# A minibinder against the Tyr40 face of a pyridoxamine 5'-phosphate oxidase family protein

Tyr40 stood out on the target, a pyridoxamine 5'-phosphate oxidase family protein, by offering both an aromatic ring to pack against and a hydroxyl for hydrogen bonding. Near it lay Phe43, the acidic Glu65 and Asp66, and a stretch running from Arg122 to Pro127. The starting 90-residue minibinder met this surface mainly through helix 3.

Target sequence: MCQRAWSKRDIRPCSTGRTAASVKAMETLTHDECVQLLQYQSFVGRVGFIVDGRPLVLPVNYLAEDDGIVFCTESGTKLSALSAGAPVAFEVDASRPLYHSGWSVVVQGTAREIVDPVQLDRLRRGPLKSWAVHPSEHWVRISIDEISGRKLPES

Starting binder: GREELSRRFKRRYRRYLEEERDELYERMMEYGEDIFELELEEEDGDAFLLVRFKRPVESDERADVRHWVQRLLRQLGFDPLEFMRMERRR

Predicted complex (target, then binder):
Amino acid sequence: MCQRAWSKRDIRPCSTGRTAASVKAMETLTHDECVQLLQYQSFVGRVGFIVDGRPLVLPVNYLAEDDGIVFCTESGTKLSALSAGAPVAFEVDASRPLYHSGWSVVVQGTAREIVDPVQLDRLRRGPLKSWAVHPSEHWVRISIDEISGRKLPES
Amino acid sequence: GREELSRRFKRRYRRYLEEERDELYERMMEYGEDIFELELEEEDGDAFLLVRFKRPVESDERADVRHWVQRLLRQLGFDPLEFMRMERRR
Repeated sequence: MCQRAWSKRDIRPCSTGRTAASVKAMETLTHDECVQLLQYQSFVGRVGFIVDGRPLVLPVNYLAEDDGIVFCTESGTKLSALSAGAPVAFEVDASRPLYHSGWSVVVQGTAREIVDPVQLDRLRRGPLKSWAVHPSEHWVRISIDEISGRKLPES
Repeated sequence: GREELSRRFKRRYRRYLEEERDELYERMMEYGEDIFELELEEEDGDAFLLVRFKRPVESDERADVRHWVQRLLRQLGFDPLEFMRMERRR
């Protein structure tokens, strides 16, 4: 059955002209730009990992170290999947919809539970703990094996 | 422009220190007593907070300090990439 848009008044044909000034392109971030965004521009990211063959995504409040990412989590099946060298993805992003701009950074890494009591003591005194309503019992570090990112610039 | 933003930043930070210190500030200073100082600096008309370390620090300590100062700046409404600098690692 042929569809027909009814328009009898002032509907004009699609414009054939475009100005290039309004089109933006995604830009690839350099390594240093990705690290800067990871370290300075967000406090919340997403961990992607596999549990029993299923992909899961866990939002976390995180701390960016020079060579790693730390977050705190509760005991359970998700912690078990993250504690012994699991491959993970970590993603952080921000957007400004009004300006049609934003960025995202993805880390490929390996997750291990932090068990060293000296590190745990420092982390528990540090800034990330103050976000917990109910203290988490376990801390996980993700190594930064690869990092990449894209941005859609303002202008 | 940037000069006006720098003036607003300096005024906002000074007001915070004098009148609005909160749990975040108290915990940051308690954590950092023997680790770092914050100095309000200006370079070519651009104001920022400089993080100076009182001693060599481990990577996790440096990350903790960065996180505290980021939280402070965002609470005040200022972008850490524009308004903080960390003393360089050796």

All structures and effects on binding described here were computed, and none was measured. Every edit was made to the binder, and each design was compared with the baseline, the best design up to that point.

## Helix 3 and the binder's C-terminal region

The first design carried Arg66→Ser. The arginine had packed against target Gln39 and Tyr40, hydrogen-bonded to Tyr40 and the Ala64 backbone, and formed a salt bridge with target Asp66. Given this edit, the design was expected to fall short of the baseline in binding. Serine only grazed Gln39 and Tyr40. Binder Arg62 picked up a hydrogen bond to Tyr40, but that apparently could not replace a long, positive side chain.

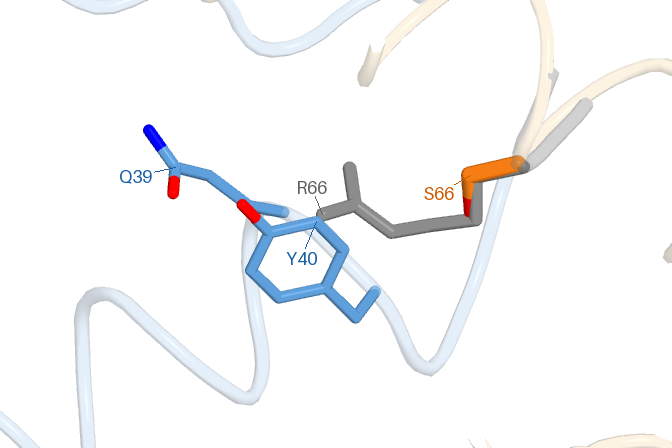
Arg66→Ser by target Gln39 and Tyr40, with the old binder laid onto the new pose and, as in all close-ups, the old side chain gray, the new one orange and target residues blue. Here and below, any dashes link polar atoms that lie close in one sampled model; the text counts only contacts that most of the models share.

Pro80→Glu and Arg89→Phe came together, both in loops. The proline had brushed target Tyr40, and the arginine had paired with target Asp66. Following these edits, predicted binding was sharply reduced, and the complex could not be modelled reliably. Losing the salt bridge or loosening a proline-stiffened loop could have been responsible, but the two were not separated.

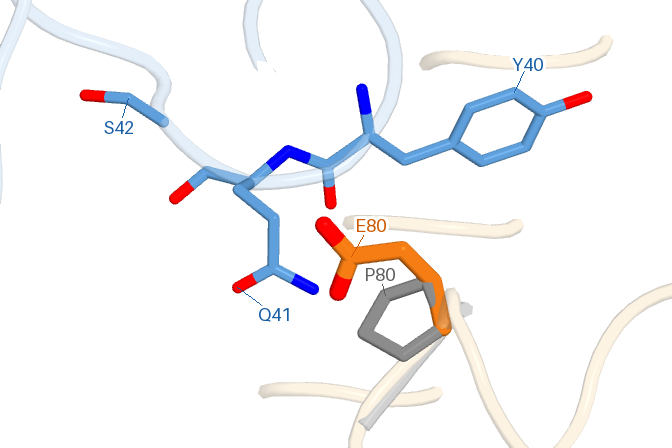
Pro80→Glu near target Tyr40, Gln41 and Ser42, with the variant laid onto the earlier pose.

His67→Gln changed a helix 3 residue that rested on target Phe43, Leu63 and Pro127. With this edit applied, predicted binding persisted about unchanged, and histidine stayed. Glutamine kept Leu63 and Pro127, let go of Phe43 and hydrogen-bonded to the backbone of target Tyr62. The new polar contact may have offset the lost ring packing.

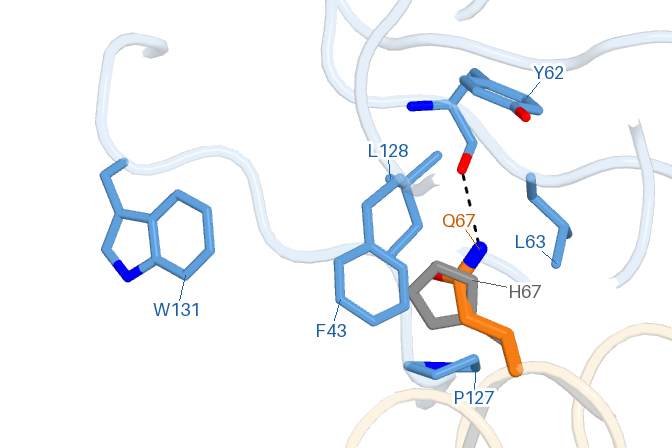
His67→Gln among target Phe43, Tyr62, Leu63, Pro127, Leu128 and Trp131.

Arg66→Glu reversed the charge of the residue that reached past target Gln39 and Tyr40 to Asp66. Given this edit, the design was expected to bind far less well than the baseline. No dependable pose emerged, plausibly because a carboxylate now faced an acidic patch and could not donate the arginine's hydrogen bonds.

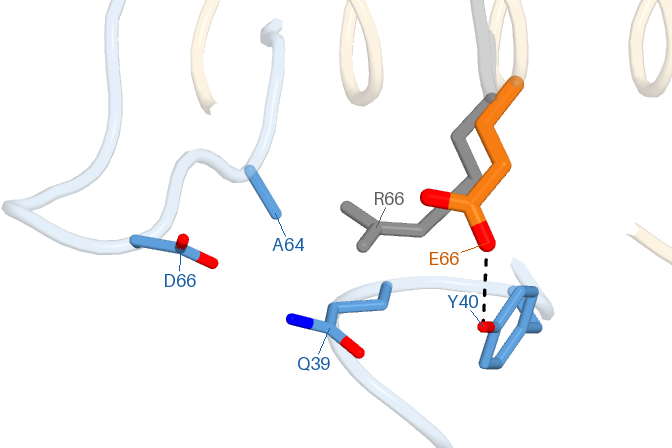
Arg66→Glu near target Gln39, Tyr40, Ala64 and Asp66.

## The Arg122 and Gln41 edges

The next design combined Glu61→Lys in helix 3 with Asp79→Asn in a loop. The glutamate had lain against target Arg122, and the aspartate had hydrogen-bonded to target Gln41. Following these edits, predicted binding was enhanced, and this design became the baseline. Asn79 kept the Gln41 bond, while Lys61 made little contact with Arg122. Binder Asp60 gained hydrogen bonds to target Gln119 and Arg122, and binder Asp64 settled against Arg122. That rearrangement may have helped, although neither edit could be credited alone.

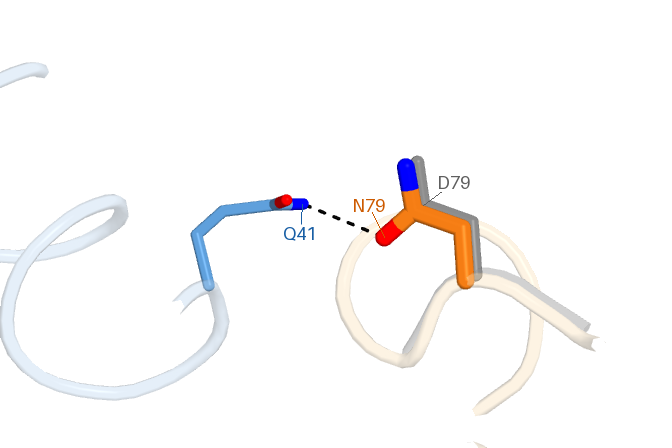
Asp79→Asn beside target Gln41.

## The Pro127 loop, the acidic patch and Tyr40

Trp68→Ser replaced a helix 3 ring that covered target Gly126 and Pro127. With this edit applied, contact with the target was predicted to weaken greatly, leaving the binder's placement uncertain. Glycine and proline offer a shallow surface suited to a broad aromatic ring, which serine was probably too small and polar to cover.

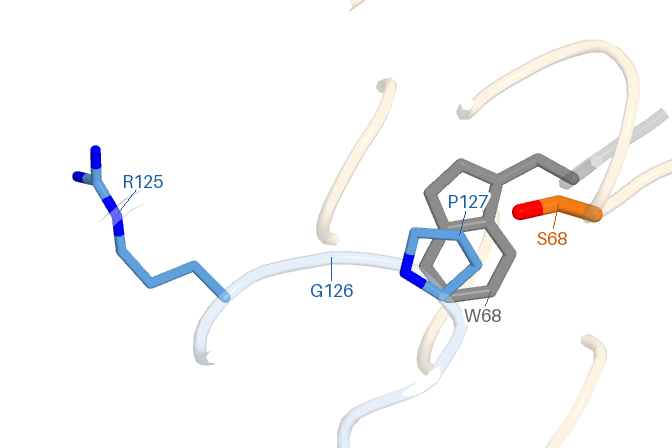
Trp68→Ser near target Arg125, Gly126 and Pro127.

Ala63→Ile enlarged a helix 3 residue that sat against target Glu65. Given this edit, the design was expected to fall far below the baseline, and it yielded no trustworthy complex. The helix likely passed too close to the target here to admit a branched side chain.

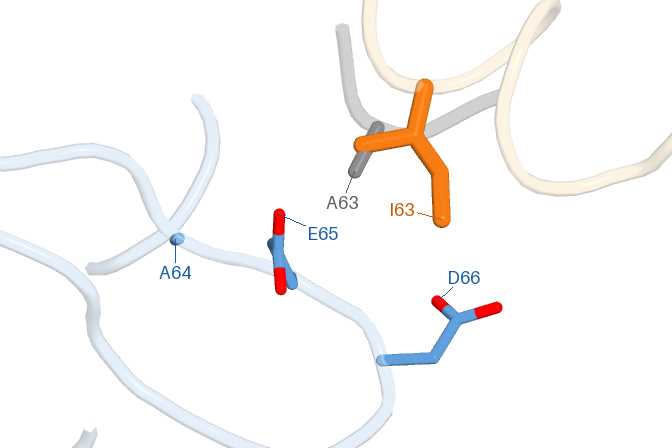
Ala63→Ile near target Ala64, Glu65 and Asp66.

Tyr31→Phe was paired with Leu81→Phe. The tyrosine, in helix 2, had touched target Gly126, and the loop leucine had nestled against target Gln36, Tyr40 and Gln41. Following these edits, predicted binding dropped steeply, with no well-defined pose. A rigid ring may have crowded the leucine's niche, but the missing tyrosine hydroxyl could also have mattered.

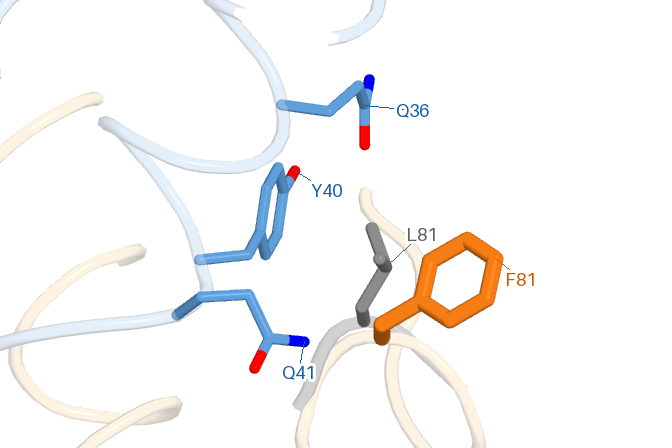
Leu81→Phe near target Gln36, Tyr40 and Gln41, with the variant laid onto the earlier pose.

His67→Tyr put a larger ring where histidine met target Phe43, Leu63 and Pro127. With this edit applied, binding was predicted to hold roughly level, so the baseline stood. Tyrosine preserved those contacts and also reached target Leu128. Together with the glutamine result, this suggested a tolerant position where extra contact brought little benefit.

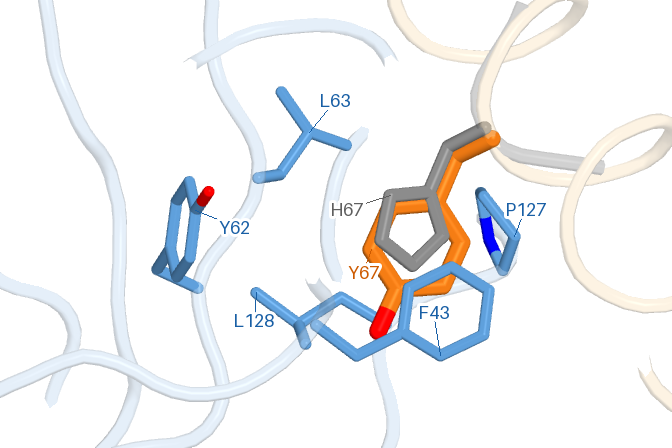
His67→Tyr among target Phe43, Tyr62, Leu63, Pro127 and Leu128.

Leu81→Asp introduced a charge where leucine lay against target Gln36, Tyr40 and Gln41. Given this edit, the design was expected to trail the baseline by a wide margin, and its docking was unresolved. Aspartate presumably offered too little nonpolar surface to Tyr40 and was costly to withdraw from water.

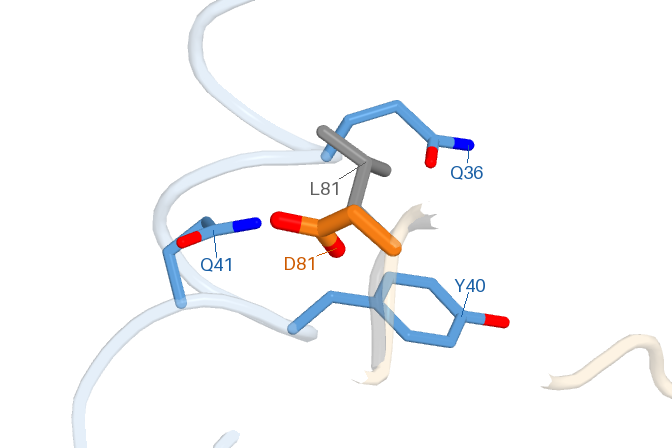
Leu81→Asp near target Gln36, Tyr40 and Gln41, with the variant laid onto the earlier pose.

Arg66→Thr shortened the side chain that, in this baseline, engaged target Gln39, Tyr40, the Ala64 backbone and Asp66. Following this edit, predicted binding was greatly reduced, and no convincing arrangement was found. Like serine and glutamate, threonine lacked the arginine's reach and positive charge, the likely common cause. Its branching may also have strained the helix.

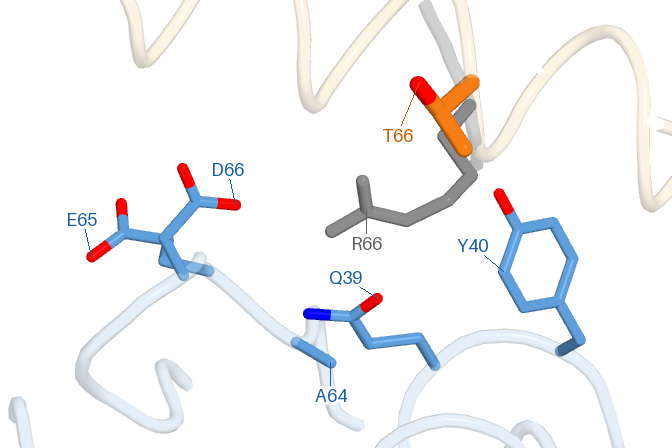
Arg66→Thr near target Gln39, Tyr40, Ala64, Glu65 and Asp66, with the variant laid onto the earlier pose.

## The rim from Gln119 to Gly126

Asp60→Gly removed a helix 3 side chain that hydrogen-bonded to target Gln119 and both packed and formed a salt bridge with target Arg122. With this edit applied, contact with the target was predicted to strengthen, and the design became the baseline. Glycine kept only the bond from its own backbone to Arg122. Elsewhere, binder Gln70 traded a hydrogen bond to the target backbone at Gln39 for one at Ser42, binder Pro80 met Tyr40, and Asn79 released Gln41. The helix may have seated differently, but the contacts did not clearly explain the gain.

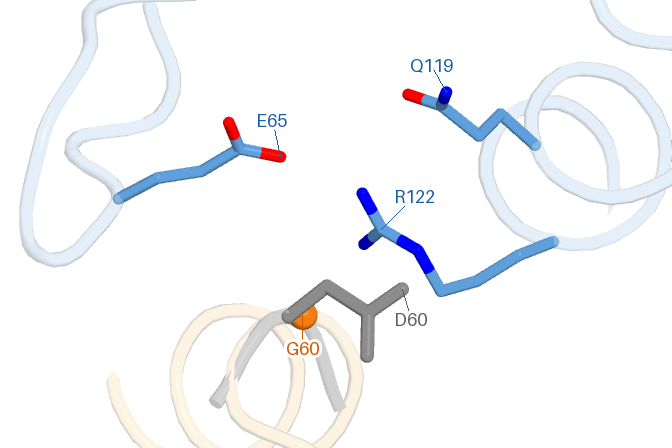
Asp60→Gly near target Glu65, Gln119 and Arg122.

Arg27→Gln and Tyr31→Phe both altered helix 2. The arginine had hydrogen-bonded to the backbone of target Gly126, and the tyrosine had leaned on target Arg125 and Gly126. Given these edits, the design was expected to bind less well than the baseline. Gln27 made no lasting contact and Phe31 retained only Gly126, so either could have loosened this rim. Because a pose survived with Phe31, the earlier collapse pointed more toward Phe81, without proving it responsible.

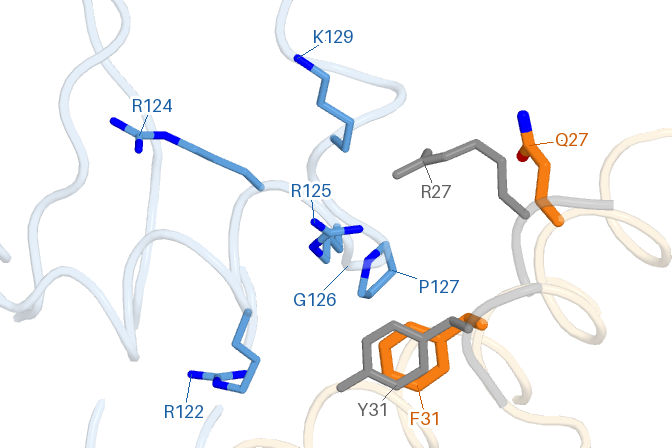
Arg27→Gln and Tyr31→Phe near target Arg122, Arg124, Arg125, Gly126, Pro127 and Lys129.

## Around the target's Gln36 to Phe43 segment

Leu81→Ile reshaped the side chain lying against target Gln36, Tyr40 and Gln41. Following this edit, predicted binding was essentially unaltered, and leucine was retained. Isoleucine touched the same residues, suggesting that an aliphatic group of this size mattered more than its exact branching.

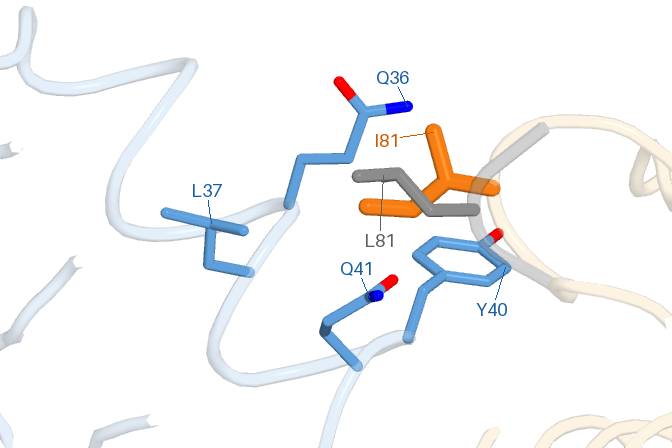
Leu81→Ile among target Gln36, Leu37, Tyr40 and Gln41.

Met84→Ser changed a strand 3 residue that rested on target Tyr40. With this edit applied, contact with the target was predicted to weaken markedly. Serine left Tyr40 and only skimmed Gln41. The binder seemed to shift, as its Ser59 and Arg62 engaged target Asp66 while its contacts with target Arg122 and Arg125 loosened. Methionine's packing on the ring had probably helped hold the whole orientation.

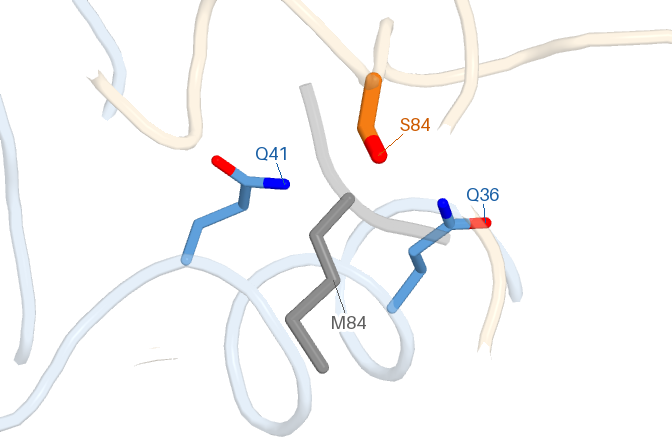
Met84→Ser near target Gln36 and Gln41, with the old binder laid onto the new pose.

Gln70→Lys lengthened a helix 3 residue that packed on target Tyr40 and Phe43 and hydrogen-bonded to the backbone at Tyr40 and Ser42. Given this edit, the design was expected to surpass the baseline, and it was carried forward. Lysine bonded to the backbone of Gln39 and Ser42 and extended its packing to Gln39, although binder Arg27 lost its Gly126 bond. Its hydrocarbon stem probably suited the aromatic rings, while its ammonium group could address the carbonyls at the end of the target helix.

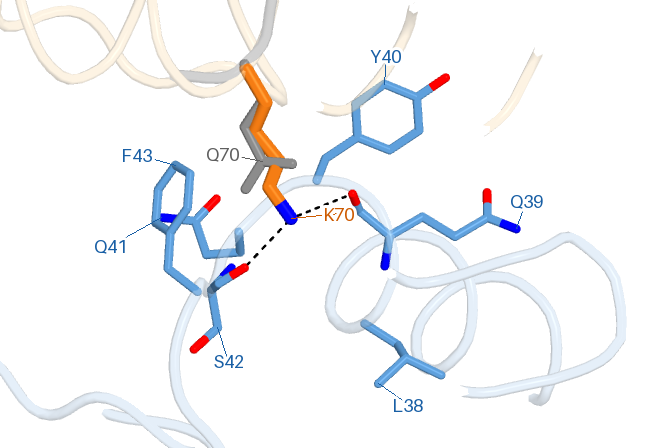
Gln70→Lys beside the target segment from Leu38 to Phe43.

## The assembled interface

This last design was the best overall, carrying Asp60→Gly, Glu61→Lys, Gln70→Lys and Asp79→Asn. It had a confidently modelled interface and was predicted to bind far better than the starting binder.

Final binder: GREELSRRFKRRYRRYLEEERDELYERMMEYGEDIFELELEEEDGDAFLLVRFKRPVESGKRADVRHWVKRLLRQLGFNPLEFMRMERRR

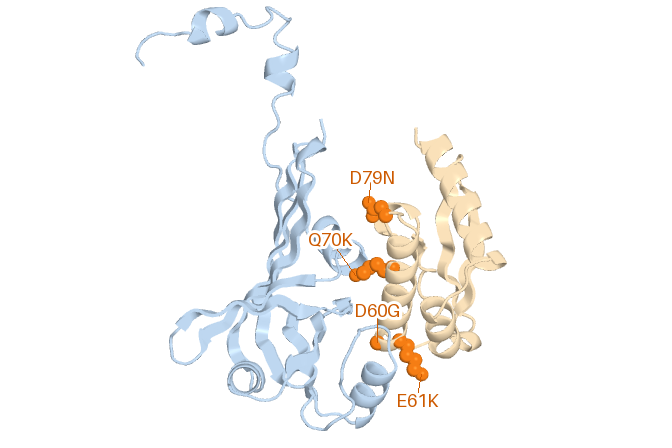
The whole final complex, with the target pale blue, the binder pale orange and side chains that differ from the start shown as orange spheres.

The predictions favored a binder that surrounded target Tyr40 with nonpolar surface, using methionine at binder position 84 and leucine or isoleucine at 81. They favored arginine at 66 to reach the target's Asp66, lysine at 70 to meet the backbone of Gln39 and Ser42, tryptophan at 68 over Gly126 and Pro127, and a small alanine at 63 against Glu65. Binder position 67 accepted histidine, glutamine or tyrosine, and glycine outperformed aspartate at 60 despite giving up a salt bridge. Lys61 and Asn79 were supported only as a pair, and the case for keeping Arg27, Tyr31, Pro80 and Arg89 also rested on combined edits.

The predictions argued against short or acidic side chains at binder position 66, serine at 68 or 84, branched bulk at 63, and aspartate or possibly an aromatic ring at 81.